# Designing a minibinder against FliW

A tryptophan sits on a β-strand of the bacterial flagellar assembly factor FliW, among other greasy side chains, and our 80-residue minibinder lays a helix across it. Every structure and binding effect here is inferred by computation, and none is measured.

The target: MLTVSTTRFGDILIEEDRVIHFPEGLLGFPDQKAFIIQQHKPGSFFYWLQSINLPYLAFVIINPFLGEKDYLKELPPSDQLYFNGIEDGHTLALALVTIKPESVPPLTMNLVGPVIINLENRIGRQVVLSTTRFSCRHPLVLAQ

The starting binder: SEYDEIYDIYREINKSGVKEILKQEKSGVPEEKVLKFFKNYMFRAGYFDFDEEYEDLTEEELKKSMKKYIKENEHYLDEQ

The two are predicted to dock like this:
Amino acid sequence: MLTVSTTRFGDILIEEDRVIHFPEGLLGFPDQKAFIIQQHKPGSFFYWLQSINLPYLAFVIINPFLGEKDYLKELPPSDQLYFNGIEDGHTLALALVTIKPESVPPLTMNLVGPVIINLENRIGRQVVLSTTRFSCRHPLVLAQ
Amino acid sequence: SEYDEIYDIYREINKSGVKEILKQEKSGVPEEKVLKFFKNYMFRAGYFDFDEEYEDLTEEELKKSMKKYIKENEHYLDEQ
Repeated sequence: MLTVSTTRFGDILIEEDRVIHFPEGLLGFPDQKAFIIQQHKPGSFFYWLQSINLPYLAFVIINPFLGEKDYLKELPPSDQLYFNGIEDGHTLALALVTIKPESVPPLTMNLVGPVIINLENRIGRQVVLSTTRFSCRHPLVLAQ
Repeated sequence: SEYDEIYDIYREINKSGVKEILKQEKSGVPEEKVLKFFKNYMFRAGYFDFDEEYEDLTEEELKKSMKKYIKENEHYLDEQ
């Protein structure tokens, strides 16, 4: 059992097997190599990729297929390989969410730099796709 | 409701950001490292869509942005 201090959720007591390891860290945070995923609220589409070492640091993430249902299908075959195991539940793909409160829609997601997590060994990585079809600031509409 | 949730997330991000900046300053962290934290938290972590040219900000522009950020968001520190 680990106690994880978080600004948003207070102290959380978790099983060590909930920790997701990022050997290369995340963009801008190469030294942050251990995270957990916490739902923002019951029923929310938003989750936090929360650092276990820095209470203030958590990235807003979403299932990219909620905002772009043909995401995988519209990727080049070389990019699709990162998503192997998604249909059988062995792989989790997440998009980082960006907020621009004065925009319509006020949300974008990064479809070029998804977070890919192997759920069998709990190793995650942020990959950079070769696609030109999607954007790192892809508009996100959740009324689907 | 959906807009309430987006605003709630926006508030939590900024509260955490300003809290960490002030903690680092109070702890004597060199300004260059505080600015690096601010740049990473605000621009490279992907929370906010600012100008695409944020990588080109000078140190002086970053300092001004951080001072503005603190002033605009420090009120969240009085919230429960």

That tryptophan is the target's Trp48. Binder helix 1 covers it with Ile9 and Ile13, helix 2 meets target Phe29, Tyr56 and Phe59, and the following loop runs past target Ile99, Lys100 and Arg137. Each design adds mutations to the best binder so far, our baseline.

## The helices and the loop

We begin with D8G/Y41L/Y47H, and computed binding goes down. Binder Asp8 had hydrogen-bonded to target His40, and binder Tyr41 had rested on target Tyr56. Neither replacement holds a steady contact. Binder position 47 also loses its backbone hydrogen bond to target Ile99, and the histidine only grazes target Lys100.

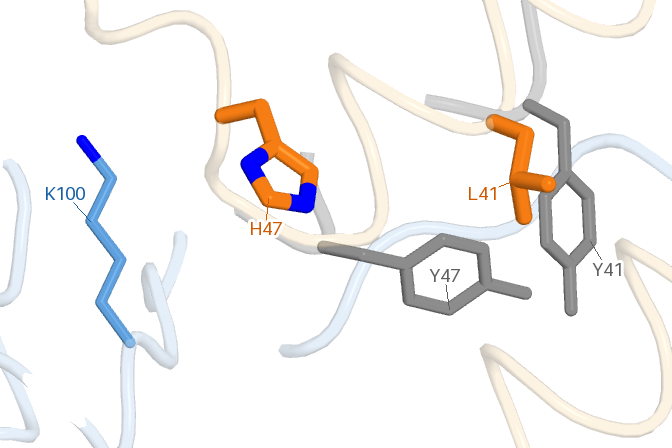
Y47H and Y41L with target Lys100, showing old side chains in gray, new ones in orange and target residues in blue. Each close-up shows one of several predicted models, with close polar atoms joined by dashes; some don't hold up in repeat predictions, and the text doesn't count them.

For I6L/D8L/I9L/F48N, the predicted effect is negative. Binder Leu9 keeps the isoleucine's partners, target His40, Phe46, Trp48 and Ile99, while binder Leu6 adds target Ile99 and Pro106. But leucine at binder position 8 cannot hydrogen-bond to target His40, and binder Tyr41 leaves target Tyr56. These losses may outweigh the added packing.

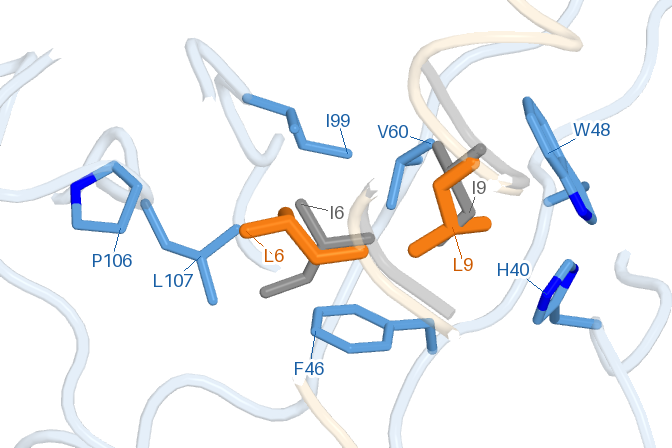
I9L and I6L with target His40, Phe46, Trp48, Ile99, Pro106 and Leu107.

F37L/Y47E/D49E leaves computed binding about level. Binder Leu37 packs on target Tyr56, as the phenylalanine did. The loop trades its bonds to target Ile99 and Arg137 for packing against target Thr98, Lys100 and Cys136. We keep the starting baseline.

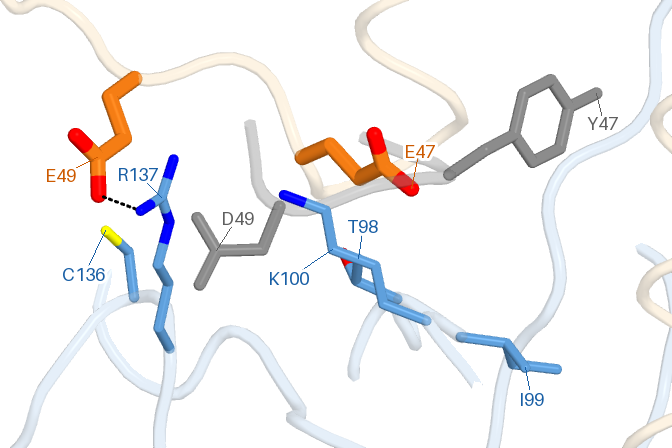
Y47E and D49E with target Thr98, Ile99, Lys100, Cys136 and Arg137.

## The face of helix 1 and its neighbors

With I9S/N40F/F50Y, the binder is far less likely to bind, by the model. It has no reliable placement, so we cannot read new contacts. A small, polar serine at binder position 9 plausibly leaves the hydrophobic patch underfilled, though the other mutations may contribute.

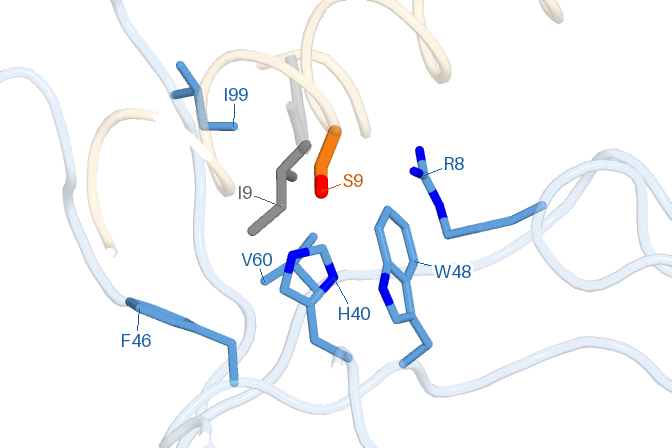
I9S with target His40, Phe46, Trp48 and Ile99.

E5F/F37Y/N40Q/F48Y sends computed binding sharply down, and the pose is again uncertain. Binder Glu5 had packed on target His40 and Phe46 and hydrogen-bonded to target Ser44. A phenylalanine side chain cannot make that bond, but we cannot assign the whole drop to it.

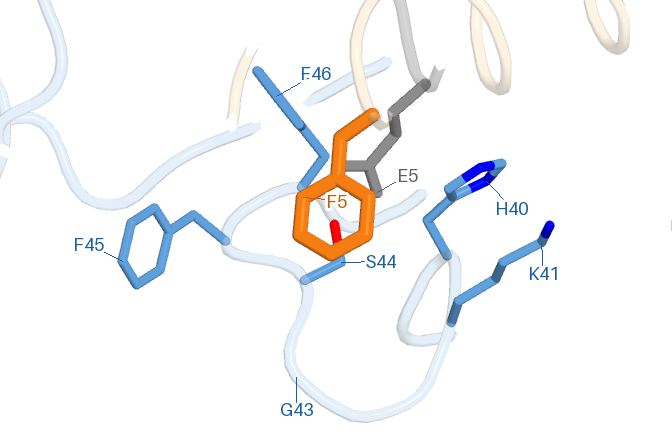
E5F with target His40, Ser44 and Phe46.

The predicted effect of E5K/F37L/F48Y/E52P is strongly negative, with no trustworthy docking. Lysine reverses the charge at binder position 5, and proline may disturb binder helix 3. Binder positions 48 and 52 had only brushed the target, so their old contacts explain little.

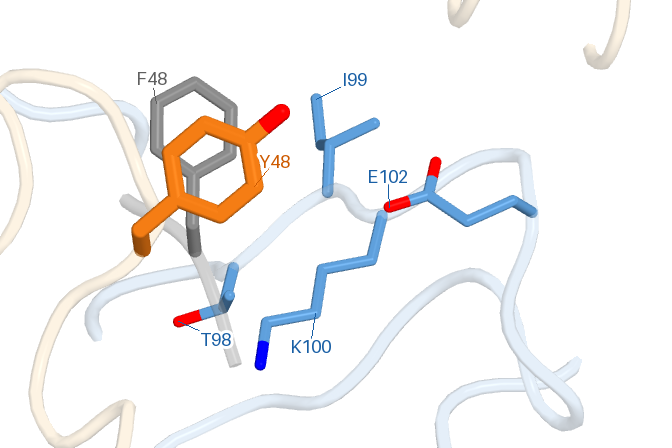
F48Y with target Thr98, Ile99 and Lys100.

Next comes I9T/S16T/E20L/D49Y, and computed binding falls steeply. The model cannot settle on a pose. Threonine is branched like isoleucine but smaller and polar, probably a poor match for target Trp48. Tyrosine also removes the charge that paired binder Asp49 with target Arg137.

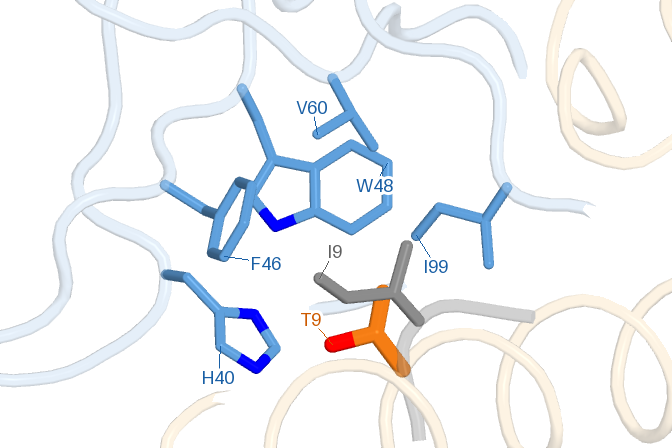
I9T with target His40, Phe46, Trp48 and Ile99.

## The rim at target Ser44

E2L/E5S/F37I/Y47F makes binding less likely, by the model. Binder Leu2 gains packing on target Leu142, but binder Ser5 scarcely reaches target Ser44 and Phe46. The binder loop loses its backbone bonds to target Thr98 and Ile99. New bonds to target Lys41 and the Tyr56 backbone apparently fail to compensate.

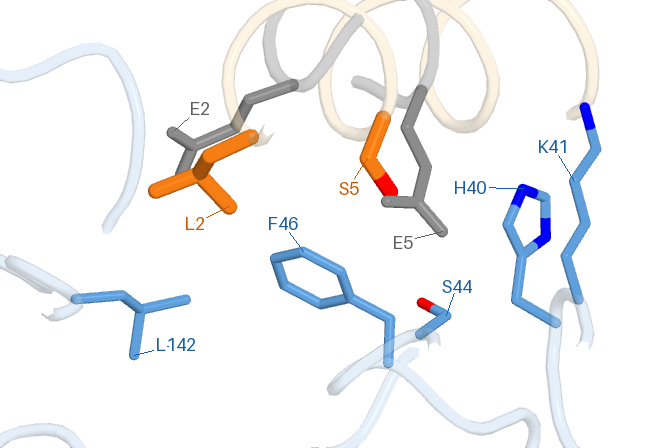
E5S and E2L with target His40, Ser44, Phe46 and Leu142.

With E5F/E12D/N40T/E52V, computed binding goes down. This time binder Phe5 has a readable pose, against target His40, Lys41, Ser44 and Phe46, so the ring alone need not prevent docking. The hydrogen bond to target Ser44 is gone, however, and binder Asp8 swaps target His40 for a salt bridge with target Lys41.

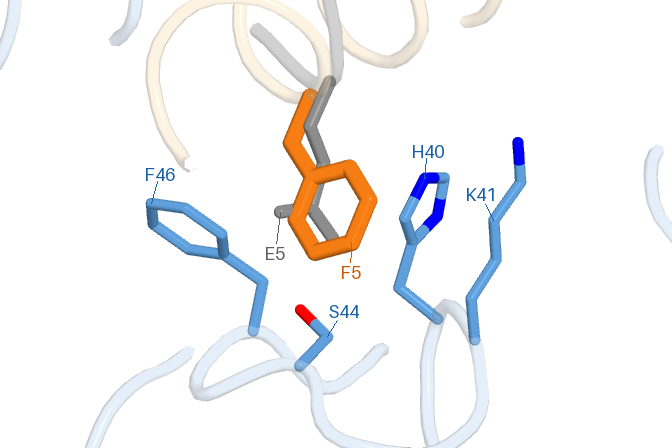
E5F with target His40, Lys41, Ser44 and Phe46.

E5P/E12M/F37I/D49E also has a negative predicted effect. Binder Pro5 retains only target Phe46, although binder Met12 finds target Phe9 and His40. Binder Glu49 gives up the salt bridge to target Arg137, which binder Asp51 takes over, and binder Gly46 loses its bond to target Thr98. The weakened rim and shifted loop may both matter.

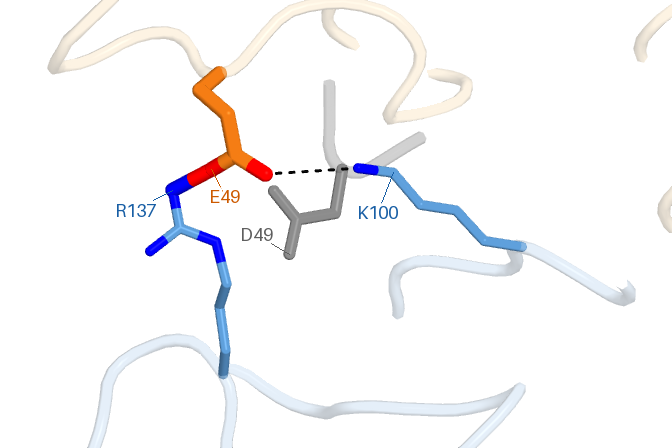
D49E with target Lys100 and Arg137.

## The patch around target Trp48

For I9W/Y47M/D49W, computed binding drops a long way, and no dependable pose emerges. Tryptophan is hydrophobic, but it may be too bulky for the space binder Ile9 fills. The binder loop loses its Asp49 charge at the same time.

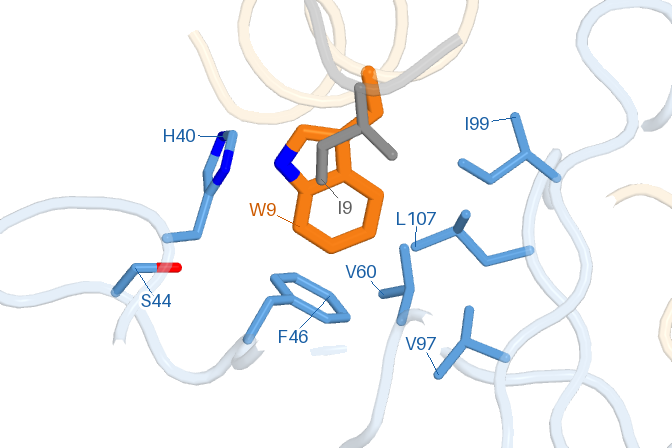
I9W with target His40, Phe46, Val60 and Ile99.

I6V/I9E/F37Y/Y54F is much less likely to bind, by the model, which cannot place it with confidence. Glutamate at binder position 9 would push a charge against target Phe46, Trp48 and Ile99. Burying an unpaired charge is usually costly, making this a reasonable suspect.

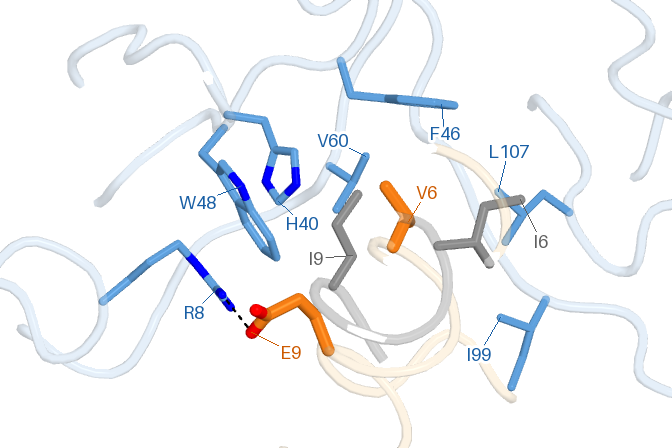
I9E and I6V with target Phe46, Trp48, Ile99 and Leu107.

I9W/R44K/F48I/D49N has a large negative predicted effect, and its docking stays unresolved. Tryptophan at binder position 9 again accompanies the loss of binder Asp49, so we cannot separate the two. The baseline is still the starting binder.

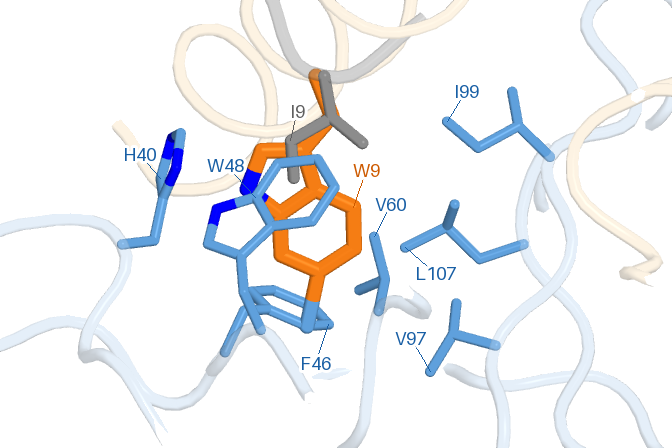
I9W with target His40, Phe46, Trp48 and Ile99.

## From target Phe29 to Tyr56 and Lys100

Now take Y10W/N40R/F43H/R44S: computed binding goes up substantially. Binder Arg44 had only skimmed target Leu27 and Gly28, whereas the serine packs on target Phe29 and Phe59. A smaller side chain may let helix 2 sit closer. Binder Arg40 keeps target Phe29 and adds a salt bridge to target Asp31. Binder Trp10 retains target Ile99 and Pro101, while binder His43 has no stable partner. No mutation earns the credit alone, and all four enter the new baseline.

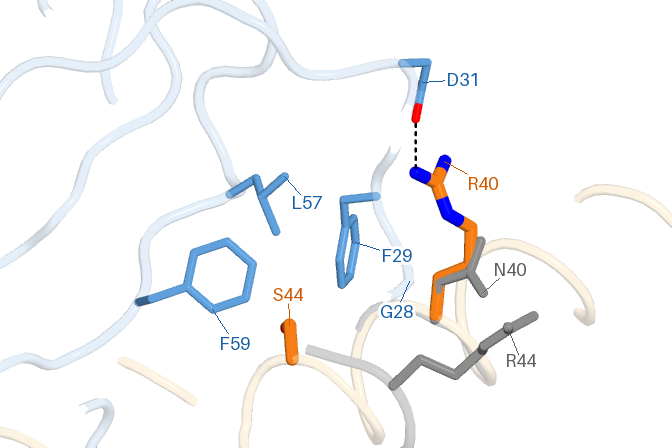
R44S and N40R with target Gly28, Phe29, Asp31 and Phe59.

Against that baseline, F37W/F48L/D49S lowers computed binding. Binder Trp37 adds a hydrogen bond to target Tyr56, and binder Leu48 just grazes target Arg137. Binder Ser49, however, loses the salt bridge to that arginine and finds nothing steady in its place, which may explain the decline. The baseline stands.

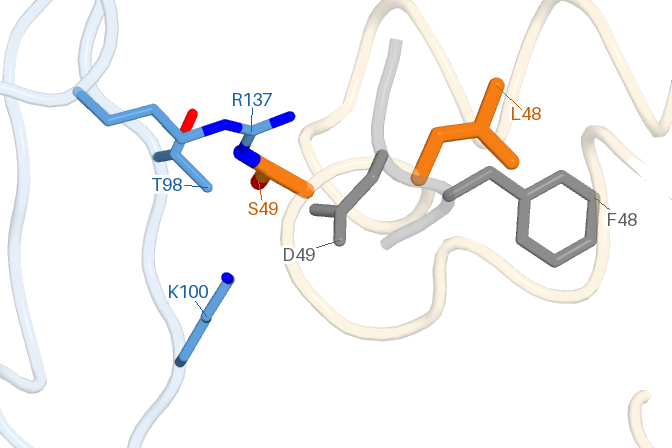
D49S and F48L with target Thr98, Lys100 and Arg137.

For S16V/F37L/Y47Q, the predicted effect is positive. Binder Ser16 had touched only target Thr7, and valine extends that packing to target Arg8 and Tyr56. Binder Gln47 stays against target Lys100 and adds a hydrogen bond to the target's Ile99 backbone. Binder Leu37 simply keeps target Tyr56, so the gain may come from the other two mutations. All three carry forward.

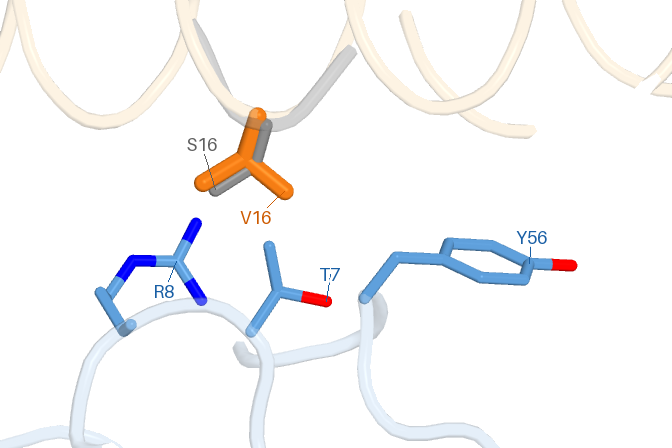
S16V with target Thr7, Arg8 and Tyr56.

## The whole interface

The best design overall combines Y10W/S16V/F37L/N40R/F43H/R44S/Y47Q. It has a confidently modelled interface and is predicted to be far more likely to bind than the start.

The final binder: SEYDEIYDIWREINKVGVKEILKQEKSGVPEEKVLKLFKRYMHSAGQFDFDEEYEDLTEEELKKSMKKYIKENEHYLDEQ

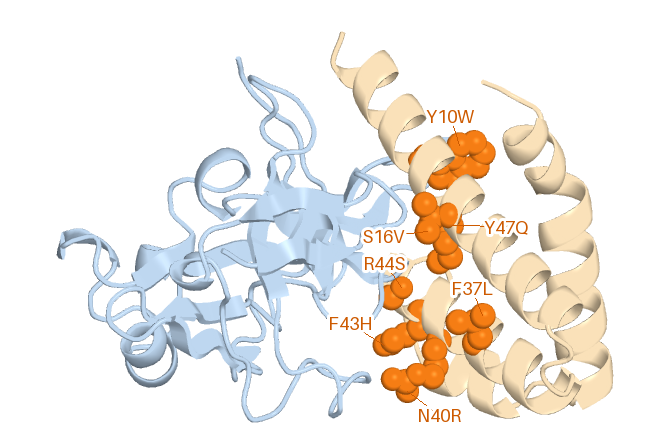
The final complex, with the target in pale blue, the binder in pale orange and side chains that differ from the start as orange spheres.

So what does FliW want? On binder helix 1, the predictions favor a medium-sized aliphatic side chain at position 9, with Ile13 beside it over target Trp48. Leucine preserves the contacts at 9, while every design with a polar, charged or bulky replacement loses its pose. Binder Glu5 and Asp8 supply hydrogen bonds to target Ser44 and His40, and an aromatic residue at binder position 10 covers target Ile99 and Pro101.

Around target Tyr56, the predictions favor packing from binder Val16, Leu37 and Tyr41. Near target Phe29 and Phe59, they favor a small residue at binder position 44 alongside binder Arg40, although that arginine's salt bridge to target Asp31 does not persist in the final model. In the binder loop, they favor Gln47 bonding to the target's Ile99 backbone and Asp49 pairing with target Arg137.

These preferences come from mutations made in groups, so each is an inference. Together they suggest that we avoid underfilling, crowding or charging the hydrophobic patch, and avoid trading the hydrogen bonds at its rim for extra nonpolar contact.